# Editing a minibinder against a DUF4174 protein

The target is the DUF4174 domain-containing protein of Nonlabens ponticola.

Target sequence: MKSILQTSLFFIFLITSSMTNAQSIEKHEWKERVLLIMEKESESSNTEKQIDLLLDNANGLKERQLVTYVISEKQAQKLDRANGKLVKTTNSDHLFYRYNKGNADFKVILIGLDGTVKNKYLEPVSTKKLFTIIDGMPMRKAEIKKGN

Starting binder: MKLTNKERDERIQKMYLAFRKILDAAVKDENVSEEEVLELKRAFKRIETKLYEDSKEPVSQRKPQ

All structures and outcomes here are computed predictions about the interface, not measurements.

## The surface around target Trp30 and Pro138

Do the binder edits Tyr16→Trp, Glu48→Ala and Lys56→Ala affect binding?

They seem to: predicted binding weakens sharply, so the starting design remains the reference, the best so far. The binder's Tyr16 lies against target Trp30, Leu113 and Met139 and hydrogen-bonds to target Glu143. A larger ring may fit poorly there, but the mutant cannot be placed reliably.

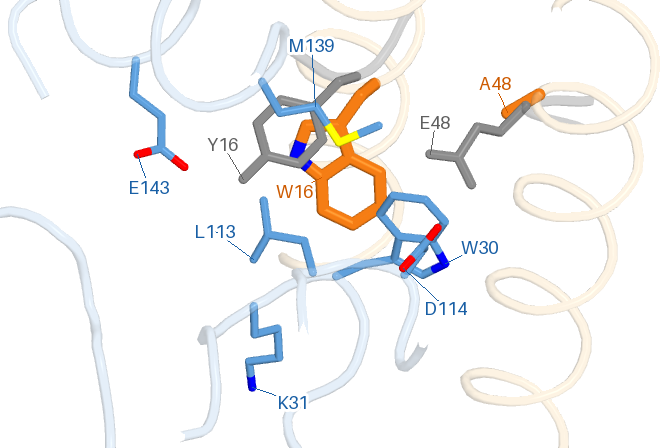
Tyr16→Trp and Glu48→Ala overlaid on the reference pose near target Trp30 and Asp114, with old side chains gray, new ones orange and target residues blue. Only one of the repeated predictions is pictured each time, with dashes for its possible hydrogen bonds; the text counts only contacts that most of the models share.

Do Tyr16→Leu, Arg20→Tyr and Phe44→Asn push affinity up or down?

Far down, by prediction, with no dependable binding position. The edits remove two aromatic rings from target Trp30 and an arginine that hydrogen-bonds to the backbone of target Lys31. Any of these losses could matter.

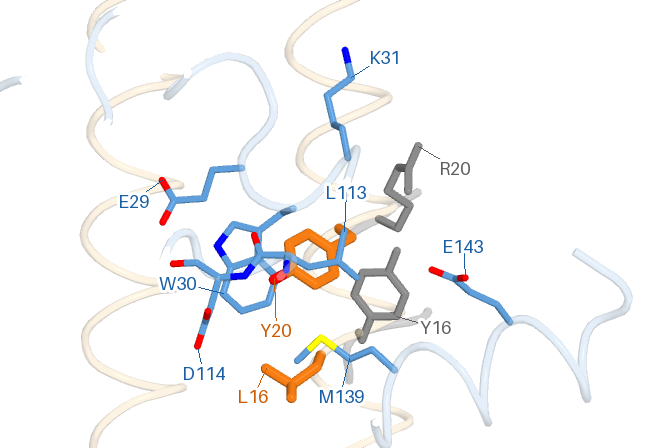
Tyr16→Leu and Arg20→Tyr overlaid on the reference pose near target Trp30 and Lys31.

Should Tyr16→Met, Phe19→Gln and Lys41→Asp go into affinity maturation?

No; they are predicted to undermine binding severely, and no clear pose emerges. Target Trp30 again loses aromatic neighbors, and a short, acidic aspartate is unlikely to replace the lysine's hydrogen bonds to the backbone of target Glu26 and Lys27.

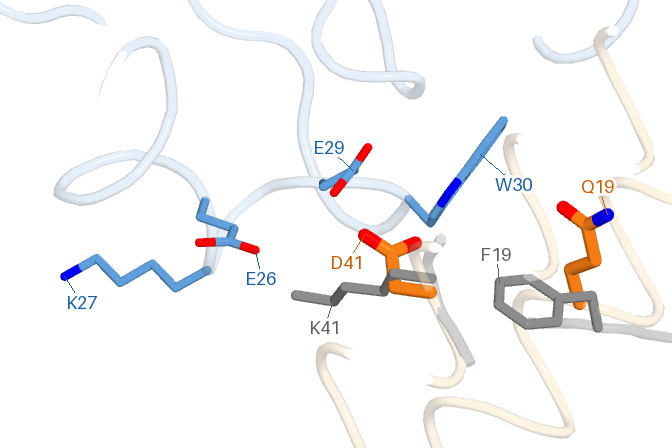
Lys41→Asp and Phe19→Gln overlaid on the reference pose near target Glu26, Lys27 and Trp30.

Do Asp9→Met and Gln61→Asn make a difference?

Apparently: modelled binding weakens. Binder Asp9 rests on target Pro138, while binder Gln61 only grazes the target. The mutant's placement is uncertain, leaving the cause open.

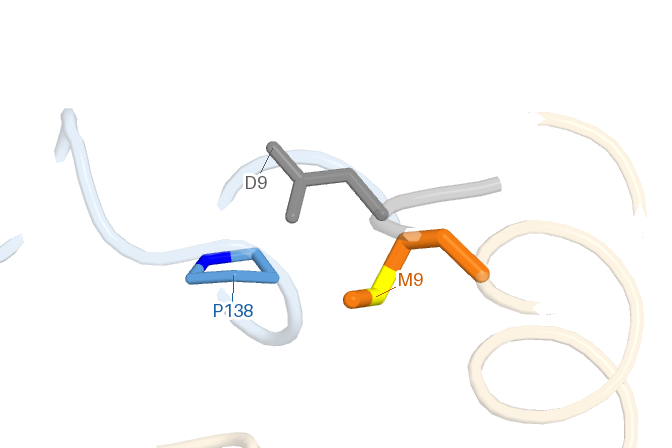
Asp9→Met beside target Pro138.

## Around target Lys31 and Asp114

Which way do Tyr16→Leu, Val27→Glu and Glu48→Ala move affinity?

Down, in the prediction, and without a settled pose. Leucine has neither tyrosine's flat ring nor its hydroxyl for target Glu143, which may explain the loss.

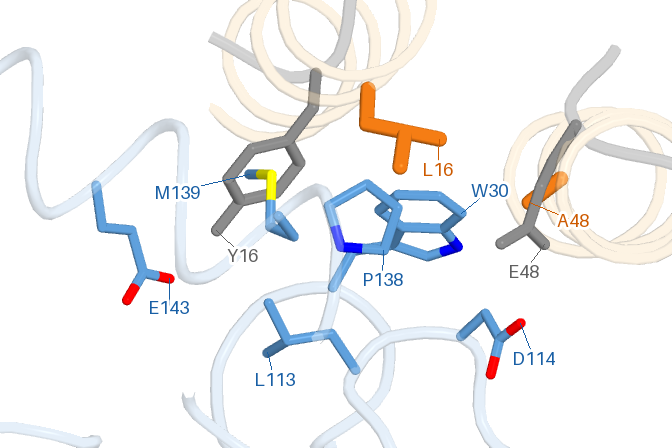
Tyr16→Leu and Glu48→Ala near target Trp30, Asp114 and Glu143.

Are Val27→Glu, Glu48→Ala and Val59→Ser worth carrying forward?

Yes; predicted binding improves, and this mutant becomes the reference. Where valine only brushed target Lys31, Glu27 packs against it and forms a salt bridge. Ala48 gives up its contacts but removes a negative charge beside target Asp114, and Ser59 makes no lasting contact. Better charge matching is the likely benefit. The previous mutant shares the first two edits, which points to Tyr16→Leu as its liability.

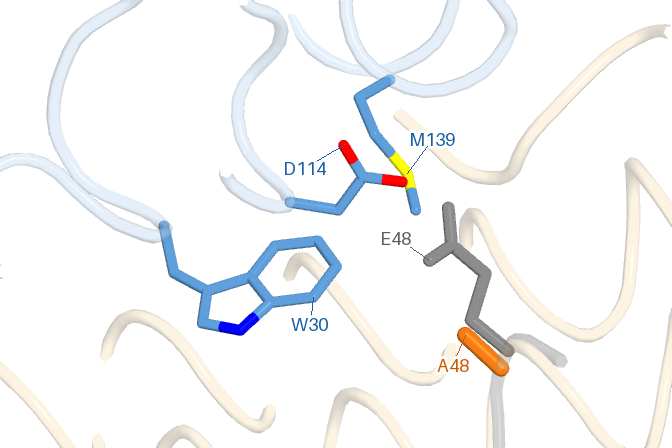
Glu48→Ala near target Trp30, Asp114 and Met139.

Do Leu17→Phe, Arg20→Phe and Phe44→Met alter binding?

They seem to: predicted binding falls steeply, with no reliable pose. Phenylalanine's side chain cannot reproduce the arginine's hydrogen bonds to the backbone of target Trp30 and Lys31. The other edits may also disturb packing on target Ala142 and Trp30.

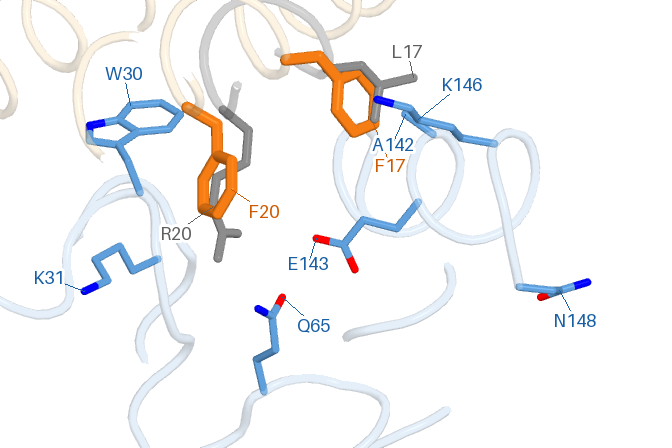
Arg20→Phe and Leu17→Phe near target Trp30, Lys31 and Ala142.

## The target helix from Pro138 to Lys146

Do Ile12→Leu and Lys28→Ala raise or lower affinity?

They raise predicted affinity, and both enter the reference. Leu12 touches target Met139 just as isoleucine did, and binder position 28 has no stable contact before or after. The contacts do not explain the gain, though both new residues generally favor helices.

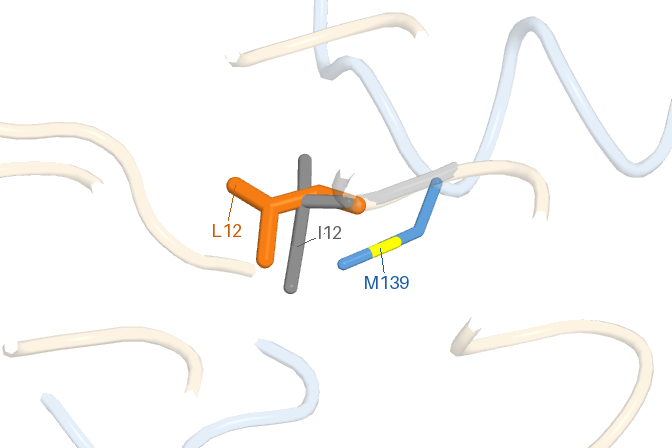
Ile12→Leu beside target Met139.

Should Asn5→Asp, Tyr52→Phe and Ser59→Val be kept?

No; they are expected to weaken binding. Binder Tyr52 skims target Pro138, whereas none of the new residues holds a contact. So small a difference offers little explanation.

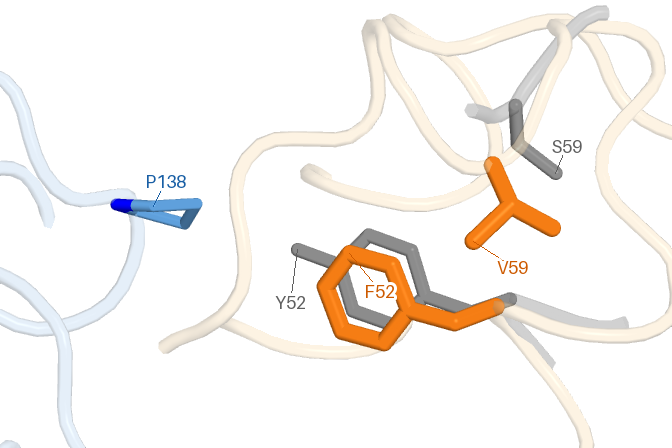
Ser59→Val and Tyr52→Phe with target Pro138.

Do Phe19→Tyr, Lys21→Glu and Lys56→Ala affect binding?

They seem to: predicted binding improves, and all three join the reference. Tyr19 keeps a ring on target Trp30, and Ala56 stays out of contact. Glu21 forms a salt bridge with target Lys146, which a lysine would tend to repel. That pairing plausibly helps, although no edit is tested alone and other packing shifts: target Trp30 gains binder Leu12 and loses binder Leu23.

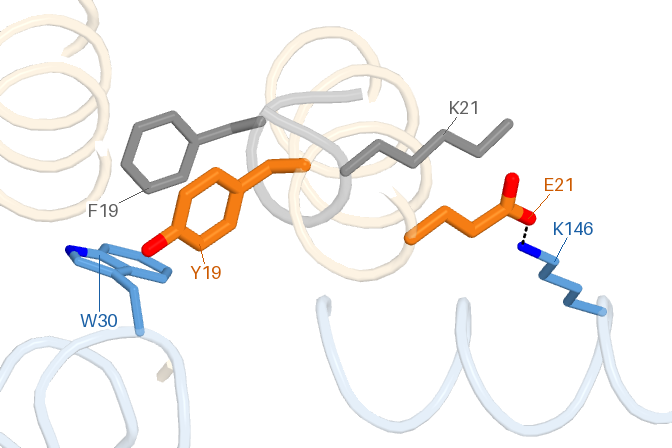
Phe19→Tyr and Lys21→Glu with target Trp30 and Lys146.

Do Leu12→Ile and Tyr16→Trp send affinity up or down?

Far down, as modelled. Trp16 retains tyrosine's partners, including the hydrogen bond to target Glu143, while Ile12 keeps target Met139 but loses target Trp30. The bulkier ring may alter the surrounding fit even with its own contacts intact.

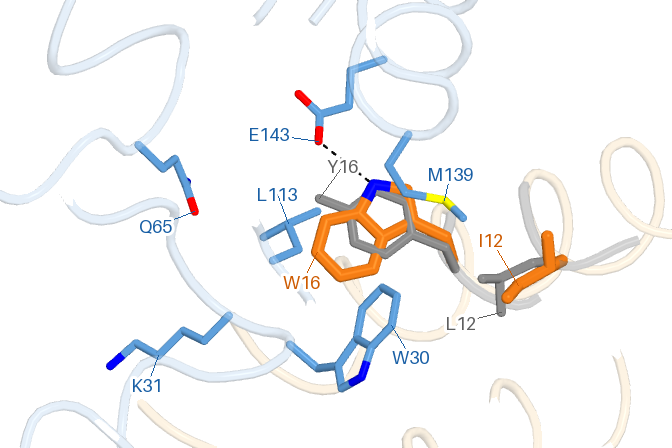
Tyr16→Trp and Leu12→Ile near target Trp30, Met139 and Glu143.

Should Leu12→Ile and Tyr16→Trp go forward together with Leu51→Val?

No; predicted binding is again much weaker. Binder positions 12 and 16 behave as in the previous mutant, and neither residue at 51 engages the target. The shared pair of edits probably suffices to cause the drop.

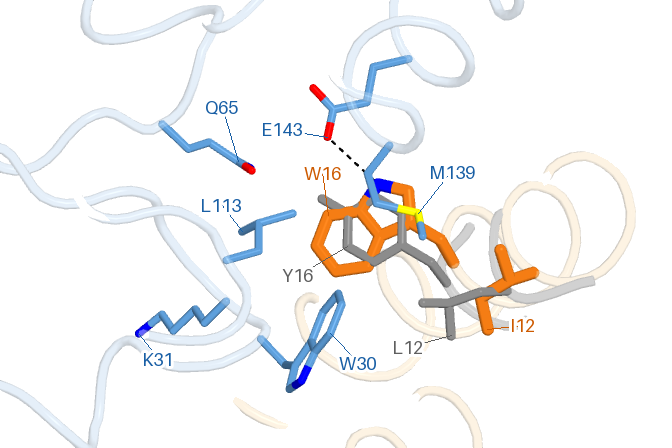
Tyr16→Trp and Leu12→Ile near target Trp30, Leu113 and Met139.

Do Gln13→Leu, Leu17→Phe and Lys41→Tyr change binding?

It appears so: computed binding weakens greatly. Leu13 loses glutamine's hydrogen bond to the backbone of target Pro138 and touches only target Ala142. Phe17 keeps the same partners, while Tyr41 bonds to the backbone of target Glu26 instead of Lys27. The losses at binder position 13 are a plausible cause, though not an isolated one.

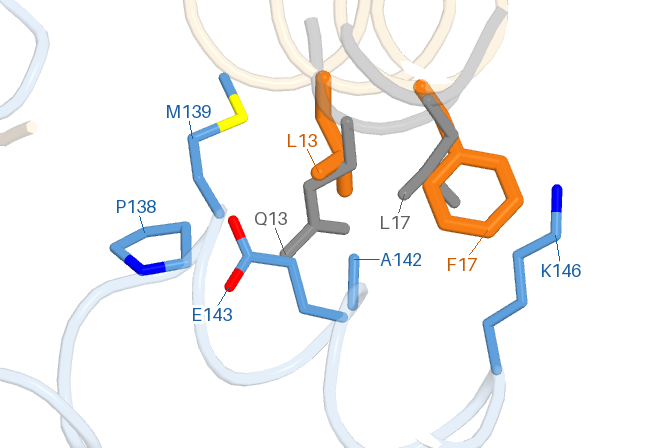
Gln13→Leu and Leu17→Phe near target Pro138, Ala142 and Lys146.

Where do Gln13→Arg, Tyr16→Arg and Tyr19→Arg take affinity?

Sharply down in the prediction, which finds no convincing pose. Three flexible, charged side chains probably suit the largely nonpolar surface of target Trp30, Leu113, Pro138 and Met139 poorly.

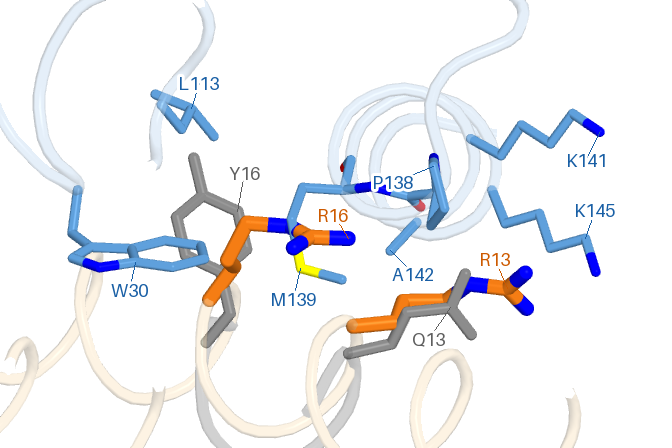
Tyr16→Arg and Gln13→Arg overlaid on the reference pose near target Trp30, Pro138 and Met139.

## The binder's second helix and tail

Do Leu51→Val and Asp54→Asn belong in affinity maturation?

No; they are predicted to undermine binding badly. Neither position contacts the target steadily before or after, yet binder Leu12 loses target Trp30 and Met139, and binder Pro64 loses target Met137. The effect may travel through the binder's fold, since valine is less suited to helices than leucine.

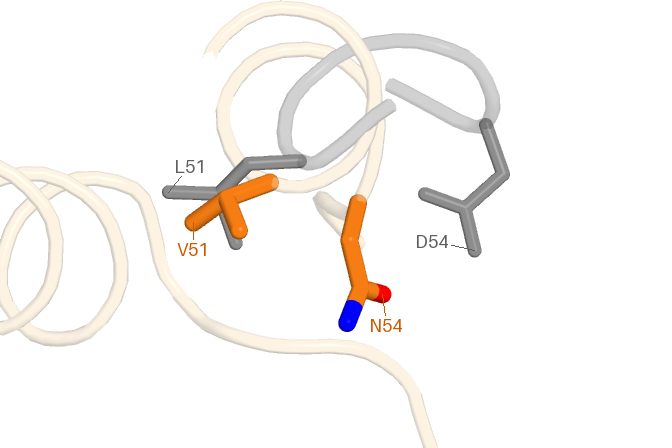
Leu51→Val and Asp54→Asn, with no target residue near enough to draw.

Do Glu34→Asp and Glu53→Gly matter for binding?

They seem to: predicted binding weakens. Both sites remain out of contact, but the pose shifts, bringing binder Ala56 onto target Trp30 and taking binder Pro64 off target Lys118. Aspartate and glycine may loosen the second helix.

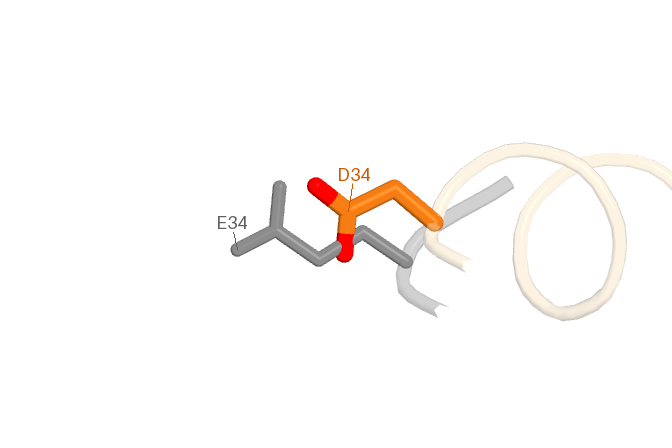
Glu34→Asp, with no target residue near enough to draw.

## The center of the interface and its charged rim

Do Tyr16→Lys, Glu27→Leu and Pro64→Ile push affinity up or down?

Far down, by prediction, and the mutant's position is unresolved. Lysine brings charge to a mostly nonpolar site, leucine cannot form the salt bridge with target Lys31, and the proline resting on target Lys118 and Met137 is gone. Each could contribute.

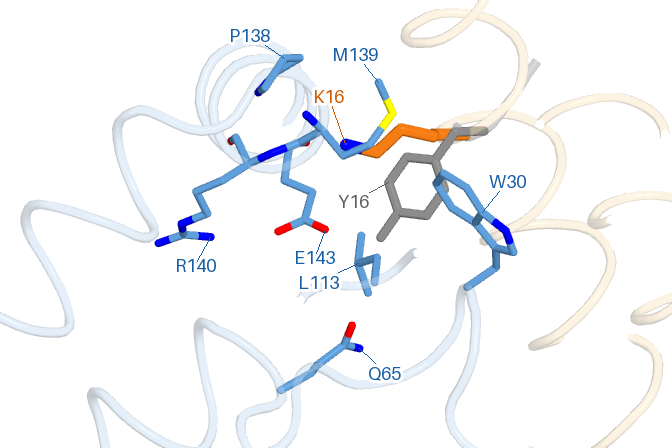
Tyr16→Lys overlaid on the reference pose near target Trp30, Leu113 and Glu143.

Should Arg11→Leu and Tyr16→Trp be adopted?

No; modelled binding drops steeply. Binder position 11 has no regular contact either way, and Trp16 keeps tyrosine's partners. However, the unedited binder Leu12 loses target Trp30 and Met139, supporting the inference that the larger ring disturbs its neighbors.

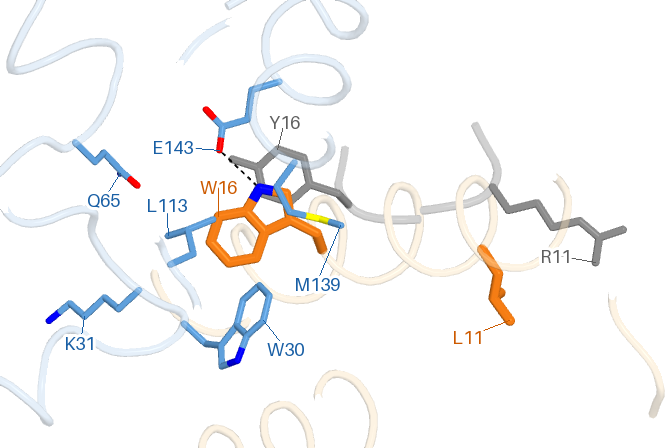
Tyr16→Trp and Arg11→Leu with target Trp30, Met139 and Glu143.

Do Gln13→Glu, Phe44→Tyr and Lys45→Phe influence binding?

Apparently: predicted binding is far weaker, with no trustworthy pose. A charged glutamate side chain cannot donate a hydrogen bond to the backbone of target Pro138, and Phe45 cannot keep lysine's salt bridge with target Glu29. Tyr44 adds a hydroxyl to a ring that lay on target Trp30. Their separate effects are unknown.

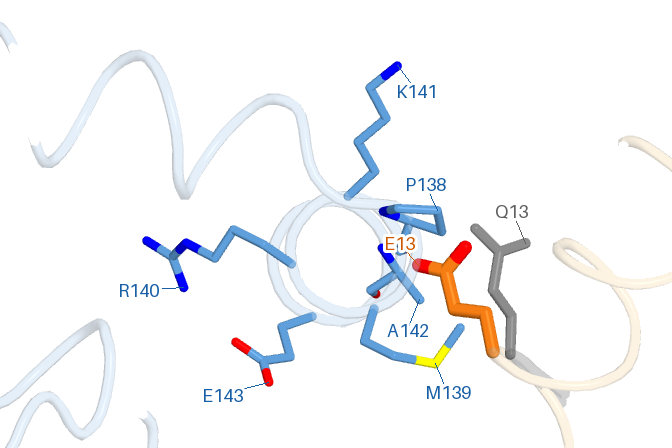
Gln13→Glu overlaid on the reference pose near target Pro138, Met139 and Ala142.

## The whole interface

The best design carries Ile12→Leu, Phe19→Tyr, Lys21→Glu, Val27→Glu, Lys28→Ala, Glu48→Ala, Lys56→Ala and Val59→Ser. It is predicted to bind far better than the start, with a confidently modelled interface.

Final binder: MKLTNKERDERLQKMYLAYREILDAAEADENVSEEEVLELKRAFKRIATKLYEDSAEPSSQRKPQ

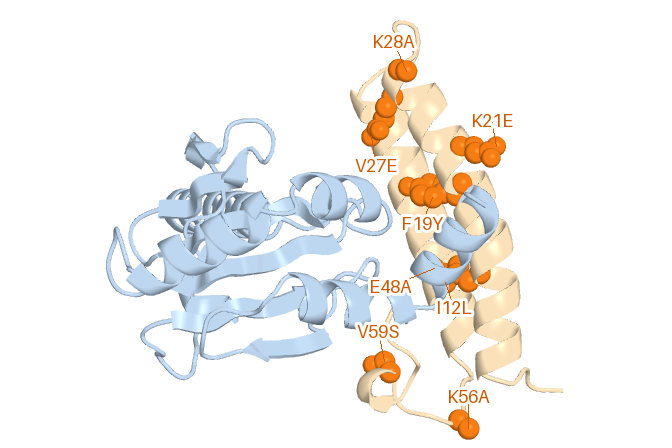
The final complex, with the target pale blue, the binder pale orange and side chains that differ from the start as orange spheres.

What does this target want from a binder?

The predictions favor nonpolar and aromatic cover for target Trp30, Leu113 and Met139, supplied by binder Leu12, Tyr16, Tyr19 and Phe44. Tyr16 also hydrogen-bonds to target Glu143, and every mutant replacing it fares worse, though always alongside other edits. Around this center, the favored design keeps hydrogen-bond donors for the target's backbone: binder Gln13, Arg20 and Lys41.

At the rim, the predictions favor complementary charges, pairing binder Glu21, Glu27 and Lys45 with target Lys146, Lys31 and Glu29 respectively, with a small neutral residue at binder position 48. They argue against enlarging or removing the central ring, placing charge on the nonpolar patch, and giving up backbone hydrogen bonds. They also suggest avoiding poor helix formers in the binder's second helix, even at positions that do not touch the target.